# Mutating an antibody Fv against an excisionase

Target, an excisionase from Bdellovibrionota: MIETTTERILLNSKELAIKLGVPVNTVYYWVSKNEIPYIKAGKHNRFDYEEVMAYFKQKTQKREFK

Starting Fv, numbered sequentially along each chain: VH: QVQLQESGPGLVKPSETLSLTCTVSGGSLDDPLLFWGWIRQPPGKGLEWIGSILRGGITFYNPSLKSRVTISVDTSKNQFSLKMNSMTAADTAVYYCARTALAFGDDENKVPLQYFDYWGQGTLVTVSS VL: QSALTQPPSVSGAPGQRVAISCTGSSADILGSSPVHWYQQLPRTAPKLLIYGNSKRPSGVPDRFSGSQSGTSASLVITGLQPEDEADYFCQSLESSVAALVFGTGTKVTVL

The two are predicted to dock like this:
């Protein structure tokens, strides 16, 4: 399949926080709880925004109990 | 089923501090993606968001109220609290606590937004001498 | 004061369609985040009705629908029923000050 896929640029914690509209300490908190998906790159965390969004949407559906 | 219940005094004197507590039952403050919020409604009027807190202590305040408001969480009691200083008659309202989480819209480029999926029954706070 | 304006009231007969608008005073309010809607029955707490512009939580009938376009959002009730008589509030973000904001509220009357 040939599609013009937008290259998935991995975000750092600050960039993710901006995308989510939260302070960066919120992202640090979620990582510390092993709650949101991340990729460890050395001492730093990276985030695929589509994976993060999918995770939030999955959690929303689960909380609604159908 | 998650339930929220506000508790605290129904009468506060002008210039004093309001202190309210929300007790969460039928669930816990364990989900780190959930926020816990306070909203108020003057009698016969609309809704005003006061602020929200994550379990870890990260707070979000309505800028119009930020100078007077402190929200805190006590995970050992499954409670979160509101303190509001310098109360006036304009602060007379029904105060609600609520559970909140982030929701995305149809456009992934837009910032997701807190929504309030469970509300307490509300408690009337009257500011009068 | 709310930056999201709703009509104070709308009315309809049982079975009819009513629409409630929610209009921002600037693009920053409705153009930056999704819109949520709440139903408040008389003497009760608000209840989540629509989130993420158009999604219905479990237990909300499909006669309620939401949409968002530009600086305006809309809640539509089809097949209006007596139990729909309530106040309805939109909610979004005023991004310039990072504040959650509720609309001015709309009373729906079933004739």
């Amino acid at each position: 399949m040939i599609e013009t896929t937008t290259e998935r640029i991995l975000l750092n914690s600050k960039e993710l926080a901006i995308k989510l509209g939260v302070p960066v300490n919120t992202v640090y908190y979620w990582v510390s709880k092993n709650e949101i998906p991340y990729i460890k790159a050395g001492k730093h965390n990276r985030f695929d925004y589509e994976e993060v969004m999918a995770y939030f949407k999955q959690k929303t559906q689960k909380r609604e109990f159908k | 089923q998650v339930q929220l219940q506000e508790s605290g005094p129904g009468l506060v004197k002008p210039s004093e501090t309001l202190s309210l507590t929300c007790t969460v039952s039928g669930g816990s403050l364990d989900d780190p993606l959930l926020f816990w919020g306070w909203i108020r409604q003057p009698p016969g009027k609309g809704l005003e968001w006061i602020g929200s807190i994550l379990r870890g202590g990260i707070t979000f305040y309505n800028p119009s109220l930020k100078s007077r408001v402190t929200i805190s969480v006590d995970t050992s009691k499954n409670q979160f609290s509101l303190k509001m200083n310098s109360m006036t008659a304009a602060d007379t309202a029904v105060y609600y606590c609520a559970r909140t989480a982030l929701a995305f819209g149809d456009d992934e480029n837009k910032v997701p937004l807190q929504y309030f999926d469970y509300w307490g029954q509300g408690t009337l706070v009257t500011v009068s001498s | 004061q709310s930056a999201l304006t709703q009509p104070p009231s709308v009315s309809g007969a049982p079975g009819q369609r009513v629409a409630i608008s929610c209009t921002g005073s600037s693009a920053d309010i409705l153009g930056s985040s999704p819109v949520h809607w709440y139903q408040q029955l008389p003497r009760t707490a608000p209840k989540l009705l629509i989130y993420g512009n158009s999604k219905r939580p479990s237990g909300v009938p499909d006669r309620f629908s939401g949409s968002q376009s530009g600086t305006s959002a809309s809640l539509v009730i089809t097949g209006l029923q007596p139990e729909d008589e309530a106040d309805y509030f939109c909610q979004s973000l005023e991004s310039s000050v990072a504040a959650l904001v509720f609309g001015t509220g709309t009373k729906v009357t079933v004739l």

All structures and outcomes below came from computational prediction, not laboratory measurement.

## CDR-H2 and the surrounding loops

With VH L54F and VH R55Y, predicted binding fell sharply. In the parent, here the starting design, VH Leu54 lay against target Thr26, and VH Arg55 sat near the like charge of target Lys33. The candidate could not be placed reliably on the target, so its contacts offered no explanation, and it was discarded.

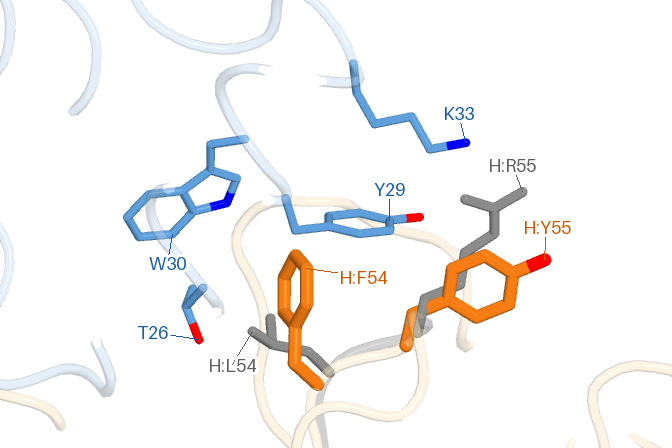
VH L54F and VH R55Y near target Thr26, Tyr29, Trp30 and Lys33, with old side chains gray, new ones orange and target residues blue. Here and below, any dashes link polar atoms that lie close in one sampled model; the text follows the consensus of the predictions, so the two can differ.

The candidate carrying VH G56S and VL S95P was predicted to bind about as well as the parent. VH Ser56 rested on target Tyr29, which the glycine had only grazed, and VH Leu54 also reached that ring. VL position 95 made no lasting contact in either form. The extra packing brought no evident advantage, and the parent was retained.

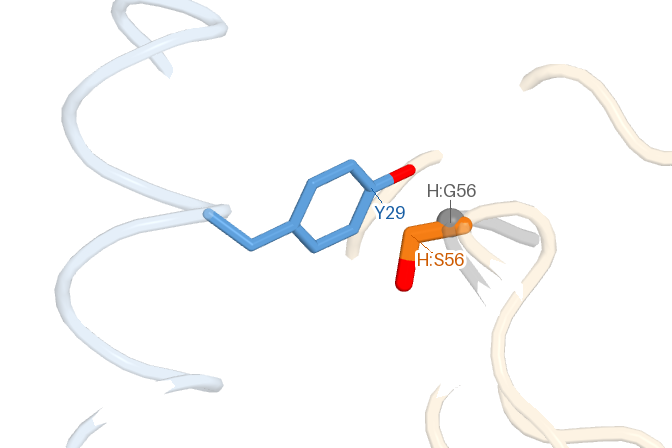
VH G56S beside target Tyr29.

With VH G105D and VL L93V, the modelled complex strengthened. Neither original residue had held a steady contact, whereas VH Asp105 brushed target Lys57 and Thr60, and VL Val93 brushed target Gly21. The binder also shifted: VH Leu54 and VH Arg55 settled on target Tyr29, VH Arg55 formed a salt bridge with target Glu35, and VH Asp31 no longer sat close to that same acid. Trading repulsion for attraction may have mattered more than the mutated residues' own light contacts. This candidate became the parent.

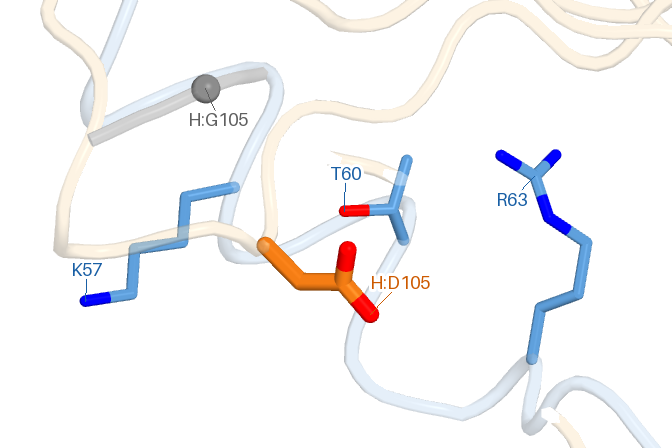
VH G105D near target Lys57, Thr60 and Arg63, with the old binder laid onto the new pose.

When VH G56L and VL S95K were made, binding was expected to be poorer. VL Lys95 hydrogen-bonded to the backbone of target Lys19 and packed against target Gly21, where the serine had made only glancing contact. VH Leu56, however, lost the glycine's faint touch on target Tyr29. These contacts did not readily explain the decline, and both mutations were dropped.

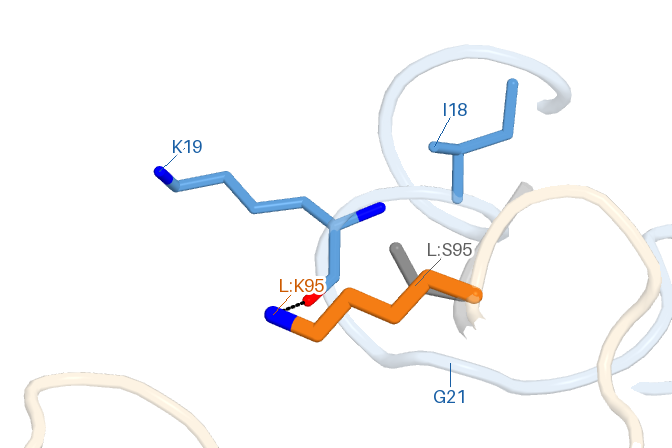
VL S95K beside target Ile18, Lys19 and Gly21.

In the prediction, VH P32R with VL S95P appeared to be neutral. VH Arg32, in CDR-H1, kept the proline's backbone hydrogen bond to target Trp30 and added bonds to target Tyr55 and the backbone of target Glu35. It also brought a positive charge close to target Lys59, which may have offset those gains. VL Pro95 skimmed the target as the serine had. The parent stood.

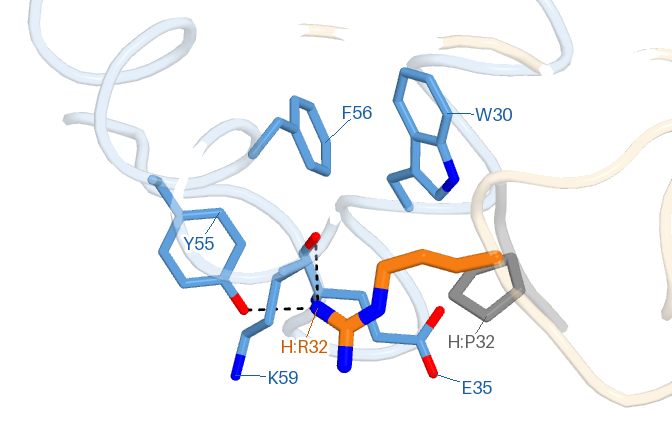
VH P32R among target Trp30, Glu35, Tyr55 and Lys59.

VH L54V with VH G56Y seemed to diminish predicted affinity greatly. The shorter VH Val54 lost the leucine's contact with target Tyr29, against which VH Tyr56 now lay instead. The backbone bond from VH Pro32 to target Trp30 also disappeared. A ring at VH position 56 was apparently no replacement for those contacts, and the candidate was rejected.

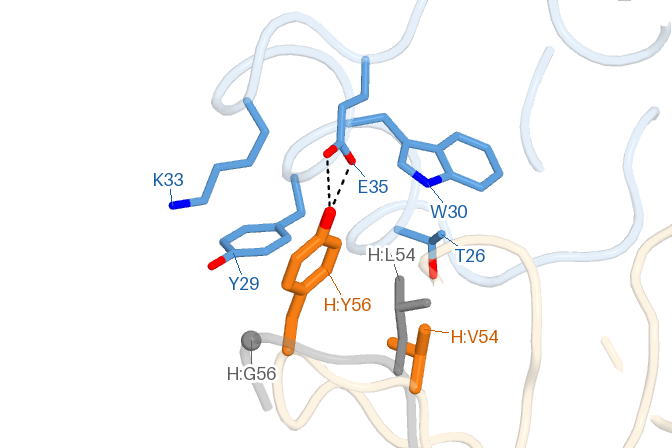
VH G56Y and VH L54V near target Thr26, Tyr29 and Trp30.

After VH G56S and VL S58N, computed binding was much reduced. VH Ser56 again packed on target Tyr29, but this time VH Leu54 and VH Arg55 both lost their packing on it. VL Asn58, in CDR-L2, gave up the serine's marginal contact with target Lys66. VH G56S had been tolerated earlier, so the different parent or the accompanying mutation may have mattered. Neither mutation was kept.

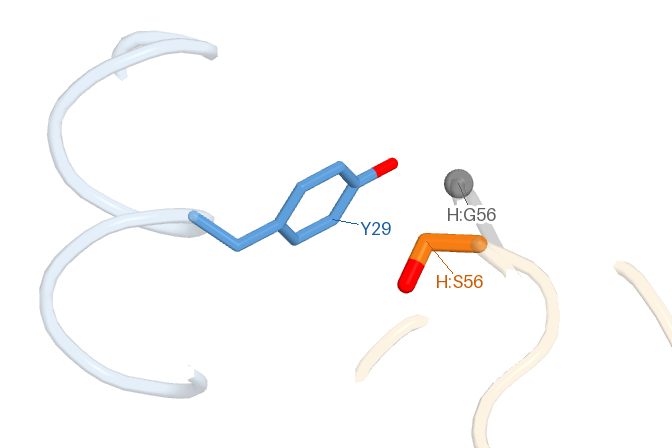
VH G56S next to target Tyr29.

Compared with the parent, the candidate with VH L54F and VH E108P was predicted to bind better. Where the leucine had packed only on target Tyr29, VH Phe54 spanned target Thr26, Tyr29 and Trp30, a broad patch well suited to an aromatic ring. VH Pro108 lightly touched target Tyr49 and Met53, replacing a glutamate with no steady contact. VH Phe35 also reached target Val22, and VH Asp106 took over from VH Asp107 in pairing with target Lys57.

This candidate became the parent. VH L54F had also been present in the first candidate, which suggested that its effect depended on context, such as the shifted pose or the retention of VH Arg55.

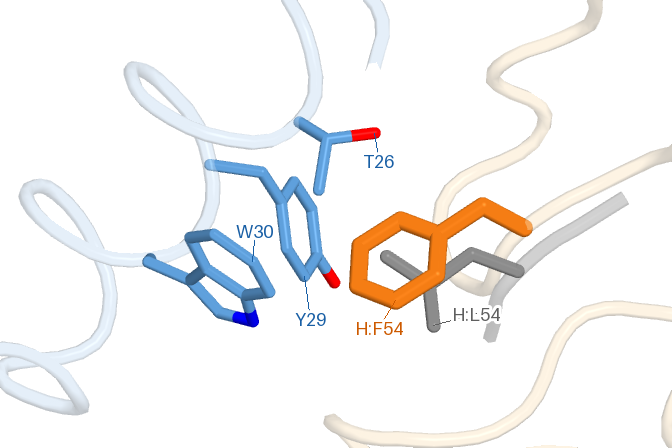
VH L54F against target Thr26, Tyr29 and Trp30.

## CDR-H3 and the patch around target Val22

With VH A103Q and VH K110I, the modelled complex stayed about as stable as before. VH Gln103 lost the alanine's slight contact with target Thr60, and VH Ile110 grazed only target Tyr49, where the lysine had also grazed target Met53. VH Phe104 and VH Pro108 gained packing on target Tyr49, while VH Leu102 left target Val22. These exchanges may have balanced out, and the parent was kept.

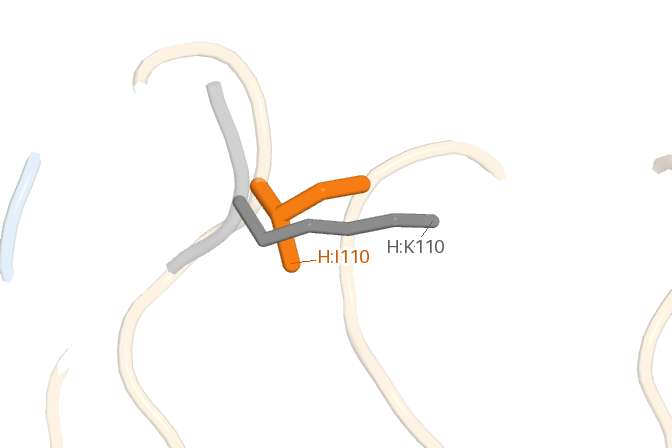
VH K110I, with no target residue close enough to be drawn.

Once VH F35I and VL S95L were introduced, the model indicated poorer binding. VH Ile35 lacked the phenylalanine's reach to target Val22, and VH Leu102 lost that residue too. VL Leu95, having no hydroxyl, gave up the serine's hydrogen bond to the backbone of target Ile18. New packing elsewhere, including VH Phe60 on target Val22, apparently did not compensate. The candidate was set aside.

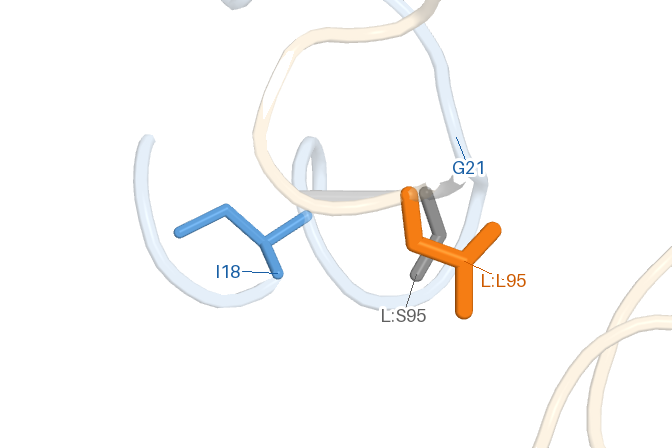
VL S95L beside target Ile18 and Gly21.

According to the model, VH P108I with VH N109S boosted binding. VH Ile108 lost the proline's light contacts, and VH Ser109 only brushed target Met53, where the asparagine had held no contact. The gains lay nearby: VH Asp107 joined VH Asp106 in pairing with target Lys57, and the backbone of VH Lys110 bonded to target Tyr49. Removing the rigid proline may have let the loop settle differently, although VH Phe104 left target Leu20 and VL Ser95 lost its hydrogen bond. This candidate became the parent.

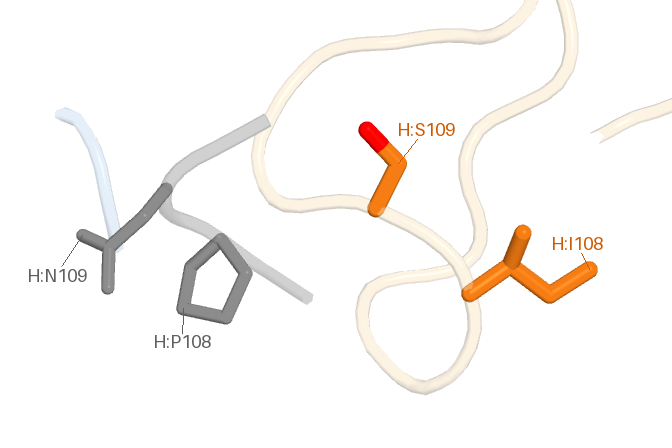
VH P108I and VH N109S, with the old binder laid onto the new pose and no target residue close enough to be drawn.

VH F54L with VH Q114F seemed to cut predicted affinity severely. VH Leu54 kept only target Tyr29, losing target Thr26 and Trp30. VH Gln114 had hydrogen-bonded to the backbone of target Leu20 and Gly21, which a phenylalanine side chain could not do. VH Phe114 instead packed on target Val22, while VH Phe35 and VH Leu102 lost that contact. Either mutation could have been costly, and neither was retained.

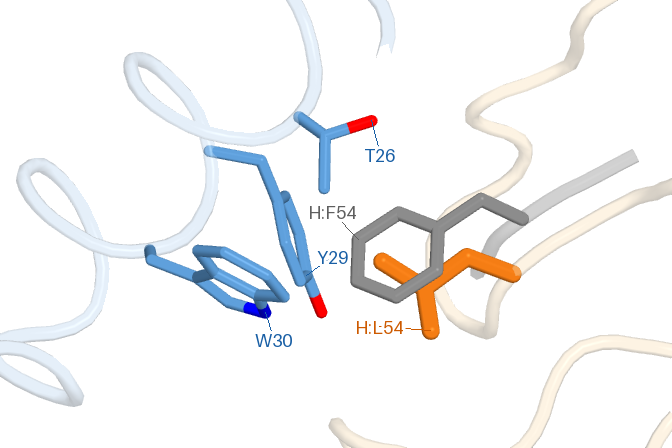
VH F54L near target Thr26, Tyr29 and Trp30.

## Aromatic and charged contacts of the VH loops

Following VH F54L and VH V111S, modelled binding dropped steeply. VH Leu54 again covered only target Tyr29, and VH Phe35 and VH Leu102 again left target Val22. VH Ser111 lost the valine's faint contact with target Met53, and the salt bridge from VH Asp107 to target Lys57 broke. Two similar declines pointed to the value of VH Phe54, although its reversal was never tested alone. The parent remained in place.

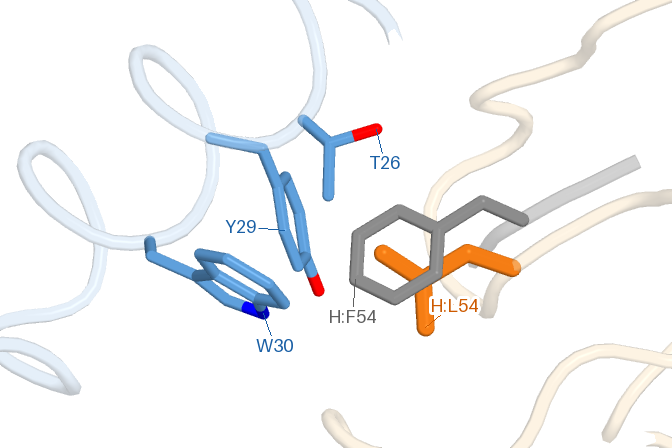
VH F54L alongside target Thr26, Tyr29 and Trp30.

The candidate bearing VH L33E and VH R55V was predicted to bind far worse than the parent. VH Glu33 formed salt bridges with target Lys59 and Arg63 but gave up the leucine's packing on target Phe56, and VH Asp31 lost its own bridge to target Arg63. VH Val55 still lay on target Tyr29 but had no charge to pair with target Glu35. The new ion pairs apparently could not repay these losses, and the candidate was discarded.

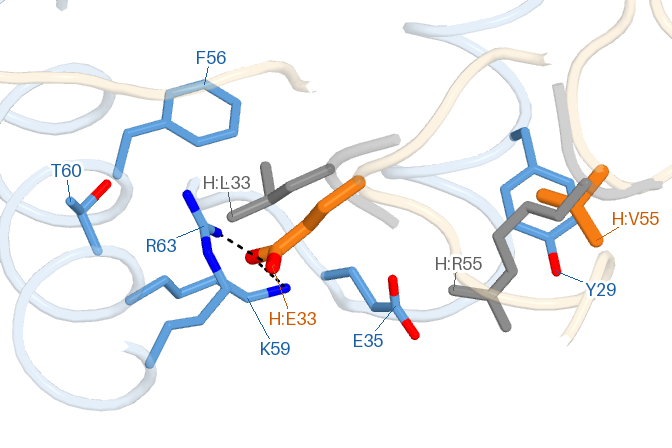
VH L33E and VH R55V near target Tyr29, Glu35, Phe56, Lys59 and Arg63.

With VH F104W and VH D105A, the computed complex weakened greatly. VH Trp104 kept the phenylalanine's contacts with target Met53, Phe56 and Lys57 and added a hydrogen bond to target Thr60. However, VH Ala105 no longer touched target Lys57, VH Asp106 lost its salt bridge there, and VH Leu102 left target Val22 and Trp30. The larger ring, the missing charge or both may have disturbed the loop. Both mutations were dropped.

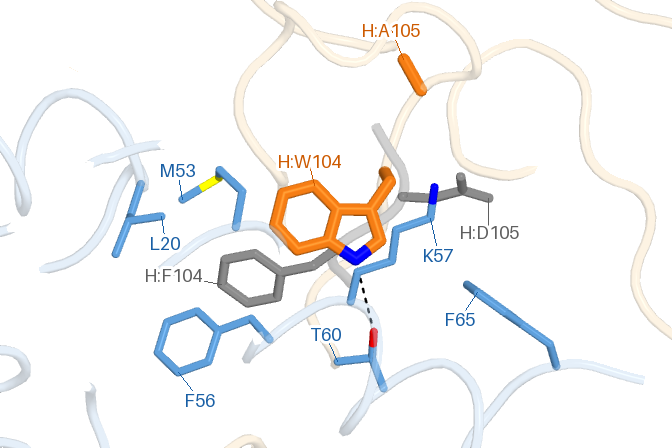
VH F104W and VH D105A near target Met53, Phe56, Lys57 and Thr60.

When VH P32R and VH I58D were combined, binding was expected to be comparable. VH Arg32 again kept the backbone bond to target Trp30 and bonded to target Tyr55, at the price of approaching target Lys59. VH Asp58 exchanged the isoleucine's packing on target Tyr29 for a hydrogen bond to target Asn25. Target Arg63 gained bonds to the binder's backbone but lost its bridge to VH Asp31. With no net gain, the parent was retained.

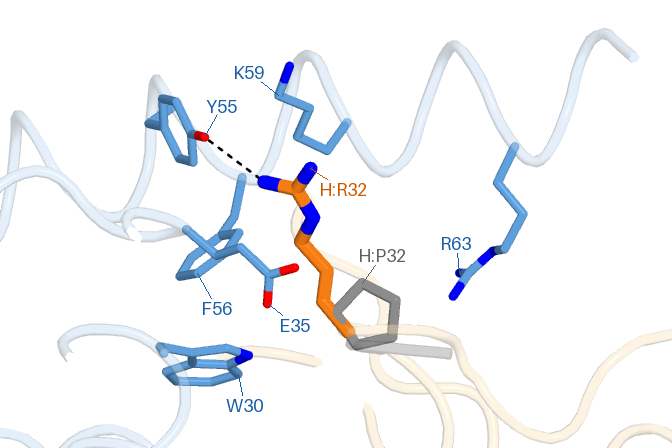
VH P32R among target Trp30, Glu35, Tyr55 and Lys59.

In the model, VH F60Y with VH L102D appeared to compromise binding severely. In the parent, VH Phe60 lay on target Pro23, and VH Leu102 on target Val22 and Trp30. No dependable pose emerged for the candidate, so its contacts were unknown. Placing a carboxylate against that nonpolar patch was a plausible cause, though the added hydroxyl could not be excluded. The candidate was rejected.

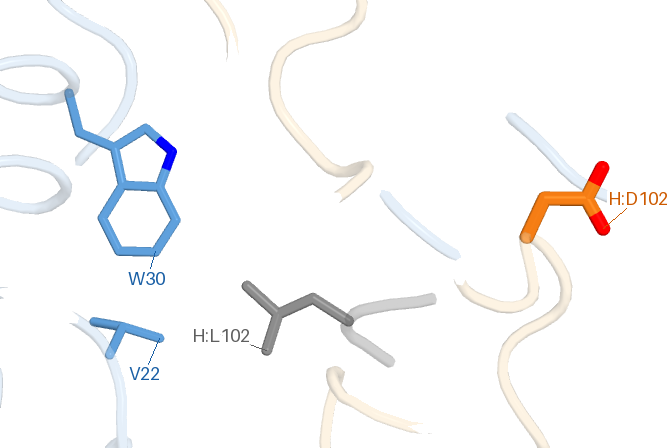
VH L102D near target Val22 and Trp30, with the variant laid onto the earlier design's pose.

VH F60E with VH P112V seemed to lower predicted affinity drastically. VH Glu60 still touched target Pro23, but offered a charged group where an aromatic face had been. VH Val112 kept the proline's contact with target Leu20 and added target Met53, while VH Asp107 lost its bridge to target Lys57. The poorer chemical match or a looser CDR-H3 may have been responsible. The parent was unchanged.

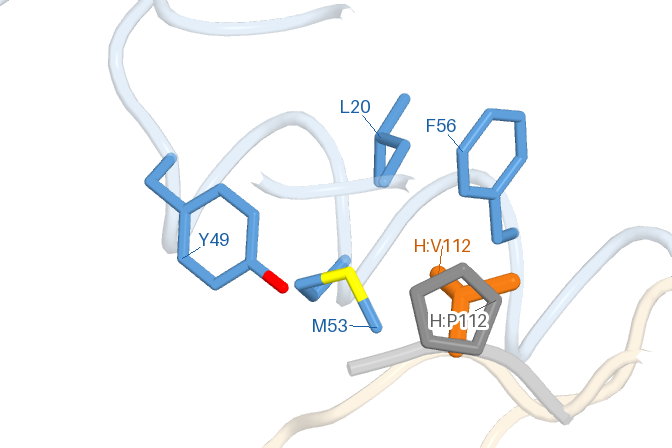
VH P112V near target Leu20, Tyr49, Met53 and Phe56.

## The interface as a whole

The best design was the candidate that introduced VH P108I and VH N109S. Relative to the start, it carried VH L54F, G105D, E108I and N109S, together with VL L93V. It was predicted to bind far better than the starting Fv, with a confidently modelled interface.

Final Fv: VH: QVQLQESGPGLVKPSETLSLTCTVSGGSLDDPLLFWGWIRQPPGKGLEWIGSIFRGGITFYNPSLKSRVTISVDTSKNQFSLKMNSMTAADTAVYYCARTALAFDDDISKVPLQYFDYWGQGTLVTVSS VL: QSALTQPPSVSGAPGQRVAISCTGSSADILGSSPVHWYQQLPRTAPKLLIYGNSKRPSGVPDRFSGSQSGTSASLVITGLQPEDEADYFCQSVESSVAALVFGTGTKVTVL

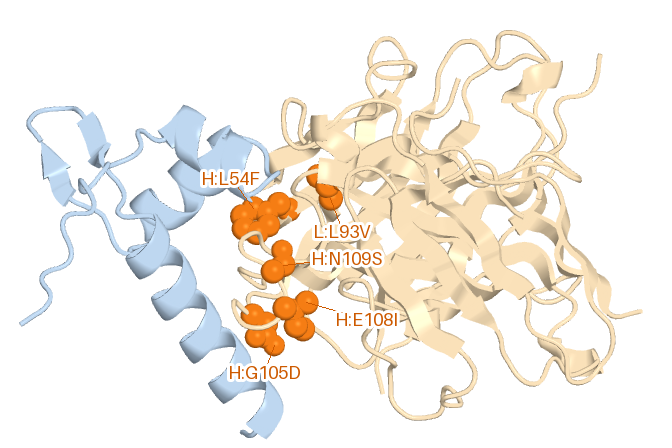
The final complex, with the target pale blue, the binder pale orange and side chains that differ from the start shown as orange spheres.

Because mutations came in pairs, the preference at any one position remained an inference. The predictions favored a nonpolar core supplied mainly by VH. This comprised an aromatic ring at VH position 54 across target Thr26, Tyr29 and Trp30, with VH Phe35 and VH Leu102 on target Val22 and VH Phe60 on target Pro23. VH Leu33 and VH Phe104 covered target Phe56, and VH Pro112 covered target Leu20.

Around that core, the predictions favored complementary charges: VH Arg55 for target Glu35, VH Asp31 for target Arg63, and VH Asp106 and Asp107 for target Lys57. VH Gln114 supplied a polar side chain for the target backbone at Leu20 and Gly21. VH positions 32, 58, 103 and 110 tolerated the substitutions tried.

The predictions disfavored candidates with smaller side chains at VH positions 35 or 54, bulky ones at VH position 56, acids at VH positions 33, 60 or 102, or replacements for VH Arg55. Above all, they favored preserving the core and its salt bridges together, since a new contact often came at the expense of an existing one.